Student: The target is an EF-Tu-like domain-containing protein from Cellulomonas, and the binder is a nanobody.

Target sequence: MGLFSRRTVDLQPQQPFTFVVEDLFTITAVGHVLTGRVTSGVMTRGQSAELRLPGGARPVTIRRIESRRRKQEQVLAGAEAGVVLDGFGSDDVPTKPGGDHRVIDSAALRGVELIGH

Starting nanobody: QVQLVESGGGLVRPGGSLRLSCAASGSIYGIMNGGWYRQAPGKQRELVARIYSDSDTKYADSVKGRFTISRDNAKNAVYLQMNSLKPEDTAVYYCNAKVYDGVFGPYWGQGTQVTVSS

In silico complex, binder last:
Amino acid sequence: MGLFSRRTVDLQPQQPFTFVVEDLFTITAVGHVLTGRVTSGVMTRGQSAELRLPGGARPVTIRRIESRRRKQEQVLAGAEAGVVLDGFGSDDVPTKPGGDHRVIDSAALRGVELIGH
Amino acid sequence: QVQLVESGGGLVRPGGSLRLSCAASGSIYGIMNGGWYRQAPGKQRELVARIYSDSDTKYADSVKGRFTISRDNAKNAVYLQMNSLKPEDTAVYYCNAKVYDGVFGPYWGQGTQVTVSS
């Protein structure tokens, strides 16, 4: 009991959160990574959330959180993080014209909120 | 493991120009977004310019029209072209970059001094 509490990572209960997107990039081995900052609450891996895209909110699940050069189970308000979401795939990545083809438009996602309830 | 190395600082007269460089080493994914911050003695560190993964940019009002941020993904580098320099631009300039090396990790360079003086 006491030994566990002295050396464990202090996990918070899963709770509502807001994460504000700053950028998007794609890494072949990882997928689509949304980077940003938790502005309130506690973001937990596996938590259900909604991504409030300009075209409408969509349900997502937090598959992976990375912060401070580590995979994390939780990230608290104030922290920067990257997230990979189940429910956000290649068809959801905004694009813009780039010559004779389309390129990723990460600016369209800047300021988008990911809300966990 | 990842290191950000700034270069290009120095002493310059008012109205002059400098080009700062920030290169990342040790990452196979390169710089995902990057920026320049500056800190003058006795002041808080402030954003100067930032360039995002889609090459969108953000500038402090005090440098708009005089400074241009750019990137070279092949060299894992971010640049700051500083024109029409003023004495109030005197500061230590720090590179900050979000670099994905298996995990997300913002890194800071050690800083490069820019002094604008007669």

How does this design sit?

Tutor: Numbering sequentially along each chain, CDR1 touches target D23, F25 and I27. CDR2 lies against target E22 to L24, S106, A107 and R110, while CDR3 reaches from target F25 across to R64, E66, R69 and E80. Every structure and effect here is computed, not measured.

Student: Taking that as the template, would binding suffer with Y100T/G102N/F104L in CDR3?

Tutor: Yes, predicted binding suffers badly, and no reliable pose emerges. Binder Y100 rests on target F25, I27 and V30 and hydrogen-bonds to E66, while binder F104 lies on target T35 and E66. Losing both rings may be costly, but G102N could contribute too.

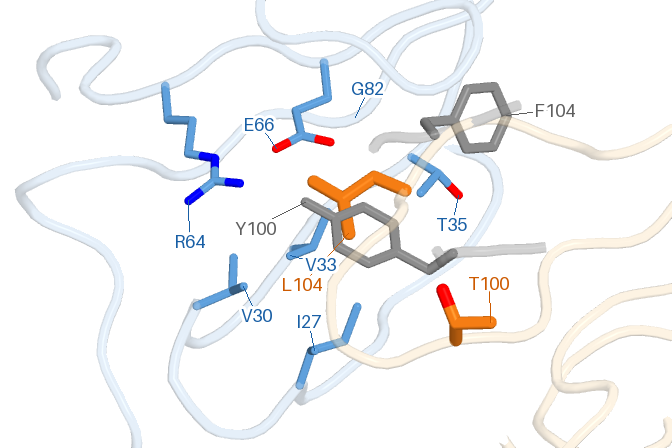
F104L and Y100T near target I27, V30, T35 and E66, with old side chains gray, new ones orange and target residues blue. Here and below, any dashes link polar atoms that lie close in one sampled model; the text goes by what most predictions agree on, which may be fewer bonds.

Student: Would D101G, also in CDR3, hold the target more firmly?

Tutor: No, far less firmly in the prediction, with no dependable pose. Binder D101 has no steady target contact, so contacts don't explain this.

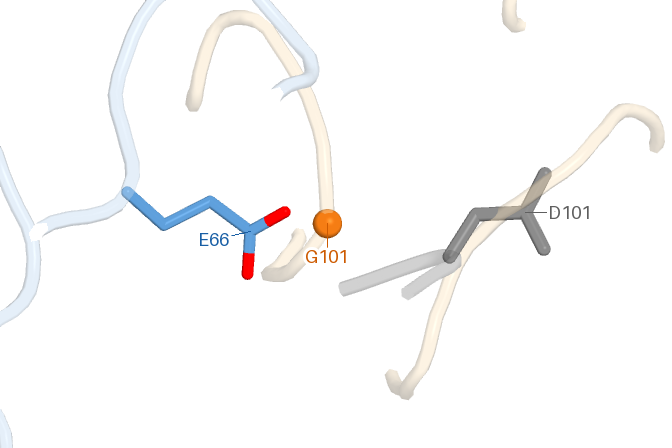
D101G beside target E66.

Student: Is Y52H/Y100G a gain-of-binding variant?

Tutor: No, it is predicted to lose heavily, and its placement is uncertain. Binder Y52 in CDR2 covers target E22, D23 and R110. Histidine offers less surface there, and glycine removes the Y100 side chain altogether, so either could be responsible.

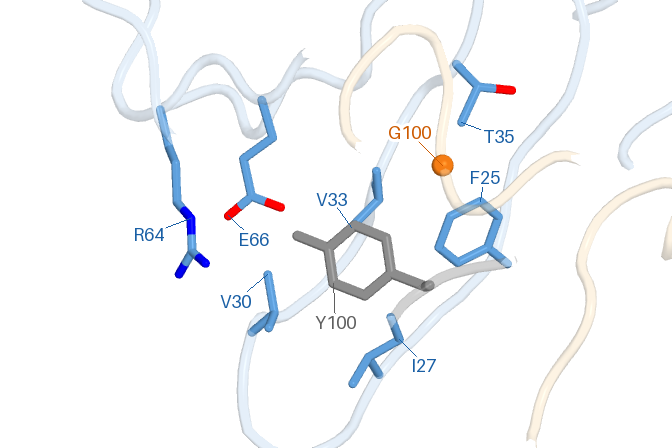
Y100G, laid onto the template's pose, near target F25, I27 and V30.

Student: Does R50K/S53D/K98I sacrifice binding strength?

Tutor: Yes, much of the predicted strength goes, along with any clear pose. Binder R50 only grazes target E22, but S53 hydrogen-bonds to target D23, L24 and S106, and an aspartate might repel D23. K98I also removes salt bridges to target E22 and E80, so the cause is unresolved.

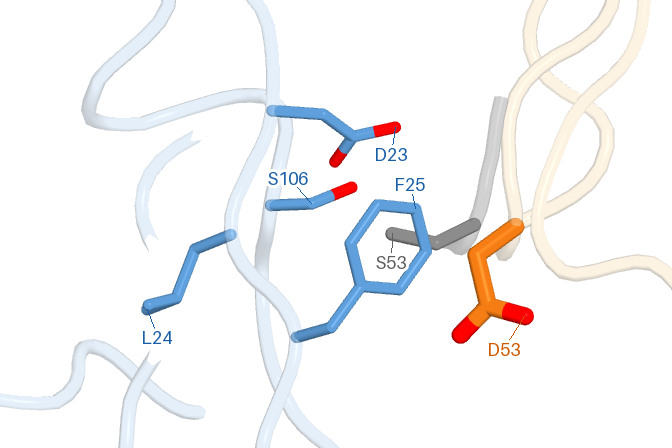
S53D among target D23, L24, F25 and S106.

Student: Does the binder attach better after F104R?

Tutor: No, it is modelled as attaching far less well, without a trustworthy pose. The ring that lies on target T35 and E66 becomes a flexible, charged chain, which suggests this spot favors a hydrophobic group.

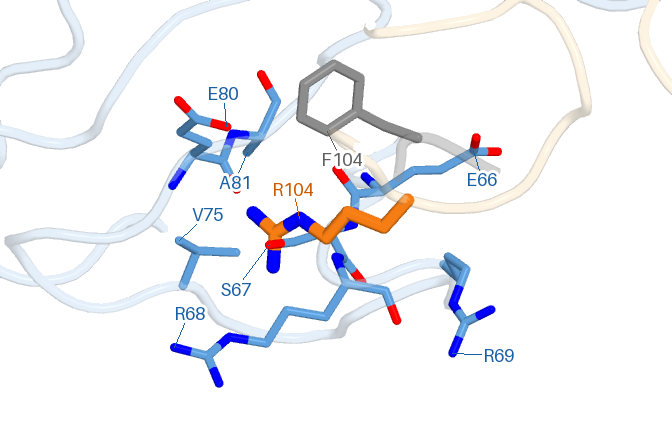
F104R, laid onto the template's pose, near target E66, R69 and E80.

Student: Would binding suffer with S53R/F104W?

Tutor: Yes, severely in the prediction, and no convincing pose remains. Arginine may crowd the serine's hydrogen-bonding site at target D23, and tryptophan may be too broad beside target T35 and E66. Neither mutation is isolated here.

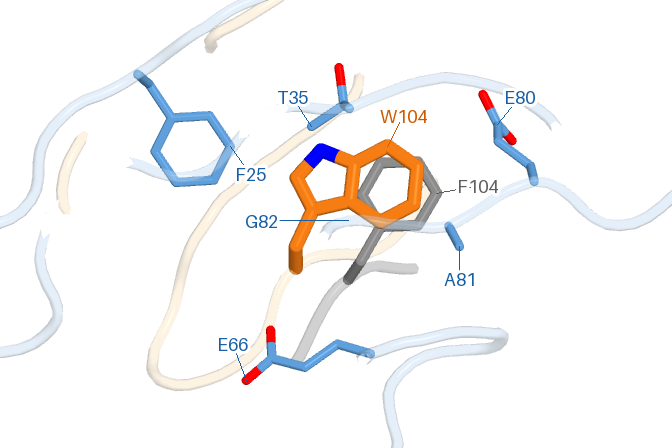
F104W near target F25, T35 and E66.

Student: Would K98Y in CDR3 give a firmer hold?

Tutor: Yes, the computed hold is firmer. The lysine's salt bridges to target E22 and E80 give way to a ring lying against target F25 and T35, and binder F104 gains contact with target G82 and V84. Covering these uncharged strand residues seems worth more than the charge pairs. This becomes the template.

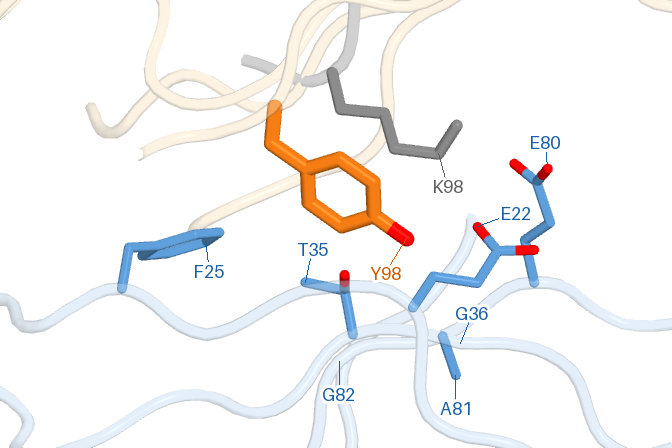
K98Y among target E22, F25, T35 and E80.

Student: Does V103A/P106N/Y107F in CDR3 count as a gain?

Tutor: No, it loses predicted binding. Alanine scarcely reaches target E66 and R69, where the valine rests. Binder N106 trades proline's contact with target S67 for a hydrogen bond to E80, and binder F107 still meets target R69. Binder G102 also loses its backbone bond to target R64, so the loop may be less well seated.

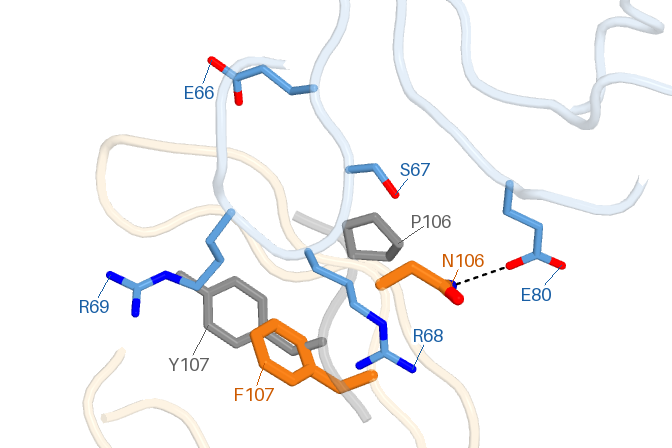
P106N and Y107F near target S67, R69 and E80.

Student: Is strength sacrificed with D54W/D56E/Y100F?

Tutor: Yes, predicted strength falls. Binder W54 gives up a salt bridge to target K96 but touches target I104 and bonds to the L24 backbone. Binder E56 pairs with target K96 and R110, though it sits near the like-charged D105. Binder F100 still rests on target I27 and V30. With gains beside losses, the contacts give no clear explanation.

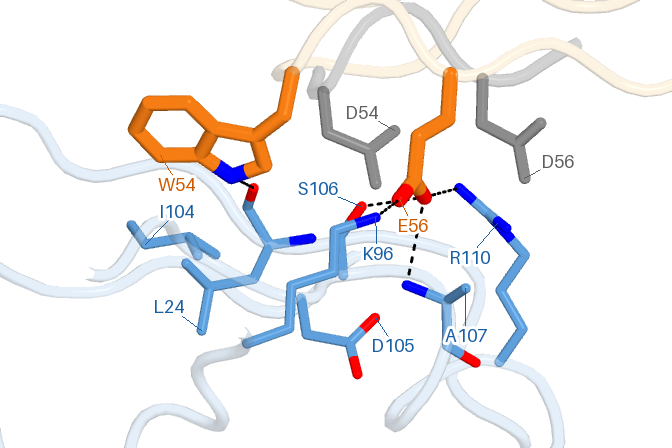
D54W and D56E near target K96, I104, D105 and R110.

Student: Does Y100M/G102S/F104Y attach better?

Tutor: No, far less well in the prediction. In this template, binder F104 nestles in a largely hydrophobic patch including target F25, I27, V30, V33 and V84, and its backbone bonds to E66. Tyrosine leaves that patch for target R69, perhaps because its hydroxyl is hard to bury. Binder M100 and S102 make only glancing contact and may share the blame.

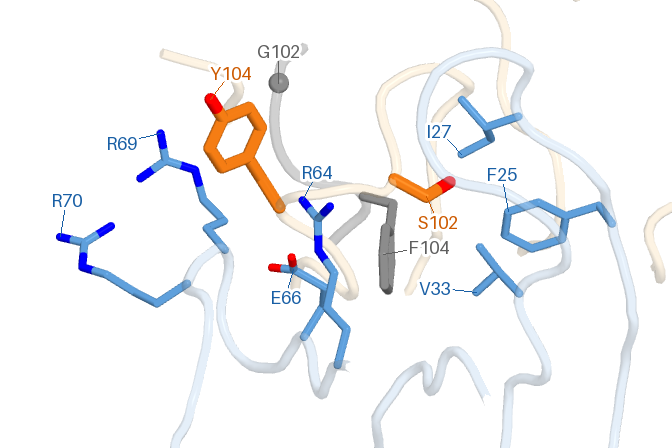
F104Y and G102S near target F25, I27, E66 and R69.

Student: Would Y100L alone hurt binding?

Tutor: Yes, predicted binding drops. Leucine keeps the tyrosine's contact with target I27 but misses V30, and binder G102 loses its bond to target R64. Despite new contacts elsewhere, a hydrophobic chain seems an incomplete substitute for tyrosine.

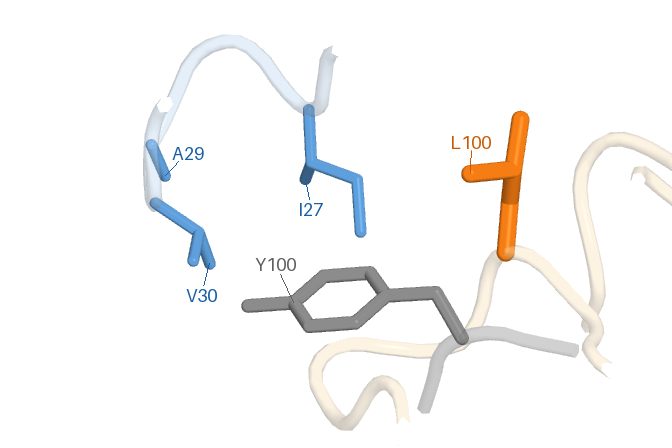
Y100L beside target I27, A29 and V30.

Student: Would S53P tighten the hold?

Tutor: No, the predicted hold is far weaker, with no reliable pose. Serine bonds to target D23 through both backbone and side chain, and to the backbone of L24. Proline has neither a hydroxyl nor a backbone NH, which probably dismantles this anchor.

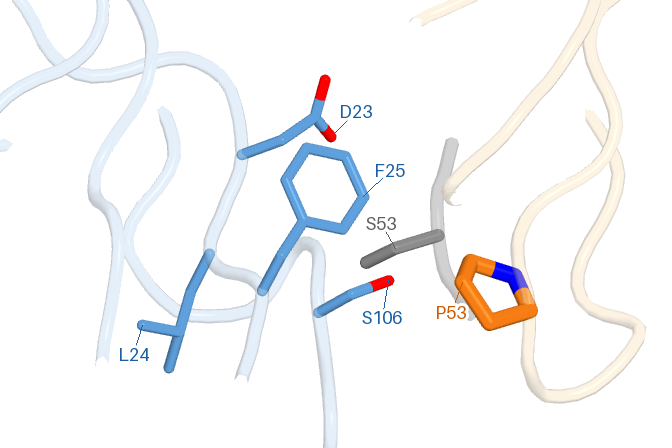
S53P beside target D23 and L24.

Student: Is Y52K/Y100W/P106K a gain?

Tutor: No, it is a large predicted loss, and the pose is undetermined. Lysines replace the rings lying on target E22, D23 and R110 and on target S67, while a bulkier ring must fit by target I27 and V30. Any of these could matter.

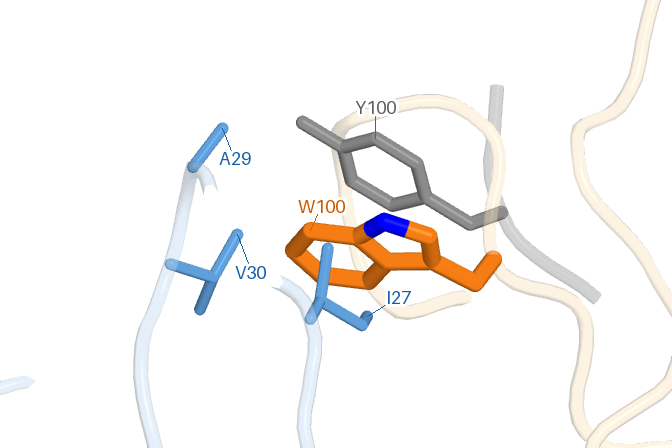
Y100W, laid onto the template's pose, near target I27 and V30.

Student: Does D56S/V103N cost strength?

Tutor: No, predicted strength improves. Binder S56 swaps a salt bridge with target R110 for a hydrogen bond, and binder N103 keeps contact with target E66 but not R69. Binder Y37 and Y98 gain hydrogen bonds to target E80 and the A81 backbone, respectively. Neutral polar groups may suit these charged surroundings, though neither mutation can take sole credit. This is the new template.

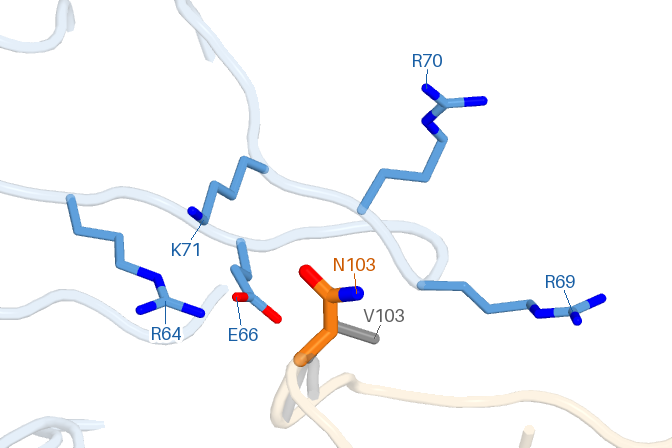
V103N near target R64, E66 and R69.

Student: Does F104N/Y107F attach better?

Tutor: No, it is expected to attach far less well. Binder F107 keeps the contact with target R69, but N104 merely brushes target E66, and the bonds to target E80 and A81 disappear. Vacating the hydrophobic patch is the likelier cause, in keeping with F104R.

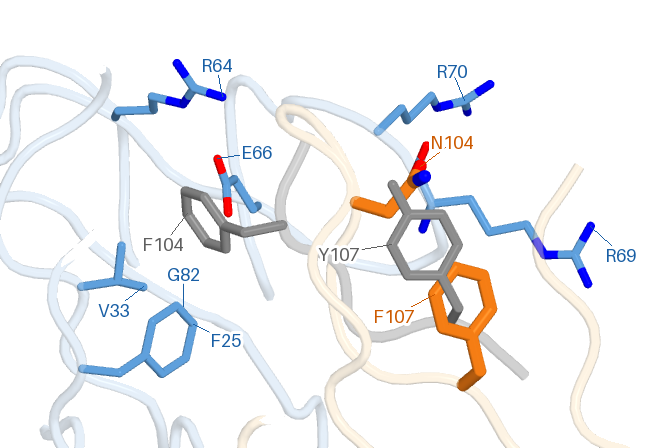
F104N and Y107F near target F25, V33, E66 and R69.

Student: Would binding suffer with I28F/M32L in CDR1 plus S55G in CDR2?

Tutor: Yes, predicted binding declines. Binder L32 touches target F25 and I27 as methionine does, and the other two positions have no steady contact before or after. Binder Y37 loses its bond to target E80 while D54 gains bonds to target S106, so the contacts leave the reason open.

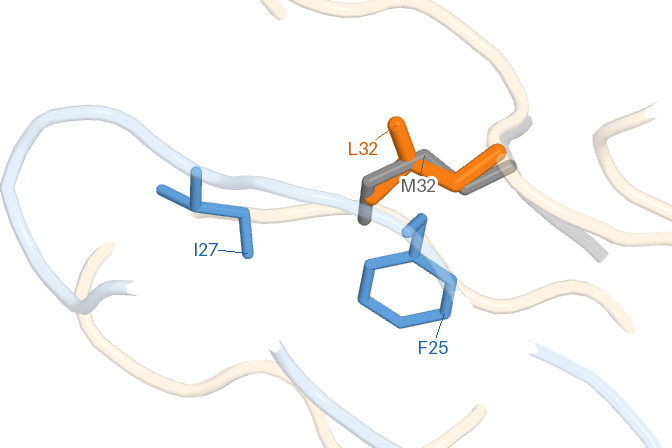
M32L beside target F25 and I27.

Student: Would Y29F in CDR1 hold more firmly?

Tutor: No, about as firmly as before in the prediction. Neither ring makes steady target contact in this setting, so the hydroxyl appears dispensable. The template stays.

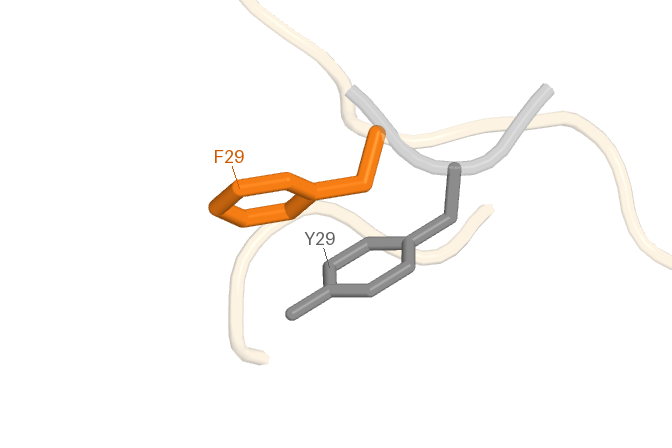
Y29F, with the old binder laid onto the new pose and no target residue close enough to draw.

Student: Is K58R/D101G/G102L a gain-of-binding variant?

Tutor: Yes, it gains predicted binding and becomes the template. Binder R58 in CDR2 now grazes target E22, G101 brushes target I27 and V30, and L102 keeps the backbone bond to target R64. Binder Y100 leaves target V30 but gains hydrogen bonds to T28. Moving the glycine may let the loop settle differently, though no mutation is isolated. D101G alone fares badly in the starting design, so its effect seems to depend on context.

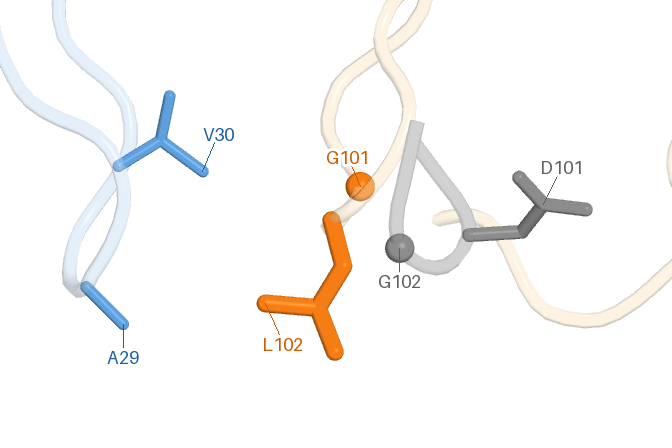
G102L and D101G near target A29 and V30.

Student: Does R50K/Y52R/N103Y sacrifice strength?

Tutor: Yes, predicted strength falls sharply, and the pose changes. Binder K50 loses arginine's salt bridge to target E80. Binder R52 pairs with target E22 but gives up the ring's packing on E22, D23 and R110. Binder Y103 spreads over target E66 and R69 to K71, where asparagine makes little contact. The new contacts may belong to a poorer placement overall.

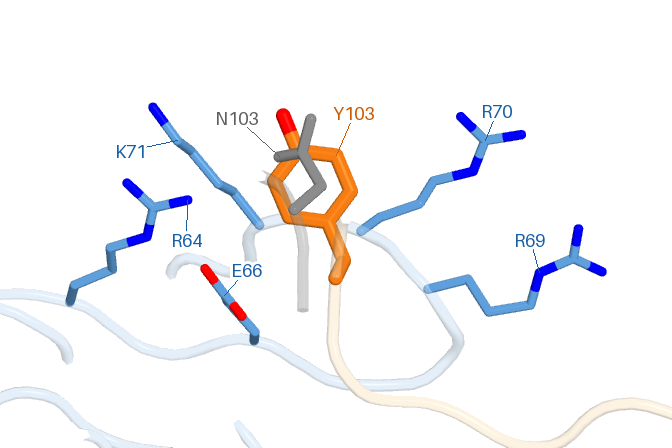
N103Y near target E66, R69, R70 and K71.

Student: Which design is best overall?

Tutor: The one combining K98Y, D56S/V103N and K58R/D101G/G102L. It is predicted to bind far better than the start, with a confidently modelled interface.

Final nanobody: QVQLVESGGGLVRPGGSLRLSCAASGSIYGIMNGGWYRQAPGKQRELVARIYSDSSTRYADSVKGRFTISRDNAKNAVYLQMNSLKPEDTAVYYCNAYVYGLNFGPYWGQGTQVTVSS

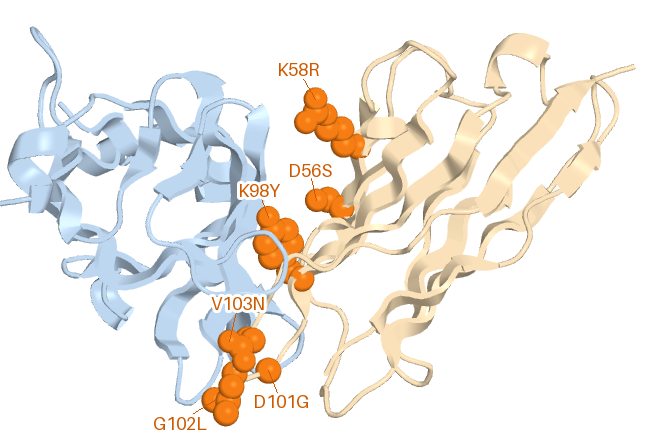
The final complex, with the target pale blue, the binder pale orange and side chains that differ from the start as orange spheres.

Student: What does this target want from a binder?

Tutor: The predictions favor aromatic CDR3 residues on its uncharged surface: phenylalanine at binder 104 against target I27, V30, V33 and V84, tyrosine at 98 against target F25, T35 and A81, and tyrosine at 100 by target I27 and T28. In CDR2, they favor a small hydrogen-bonding serine at 53 against target D23 and L24, with the Y52 ring beside it. Binder Y37, R50 and N96 supply polar partners for target E80, and the CDR3 backbone bonds to target R64, E66 and R69.

They disfavor charged or polar side chains at binder 104, proline at 53 and leucine at 100. Charged residues at 52 or 53 also fare poorly, though only in combinations. Salt bridges are not automatically worth keeping, since two improvements in predicted binding each give up at least one.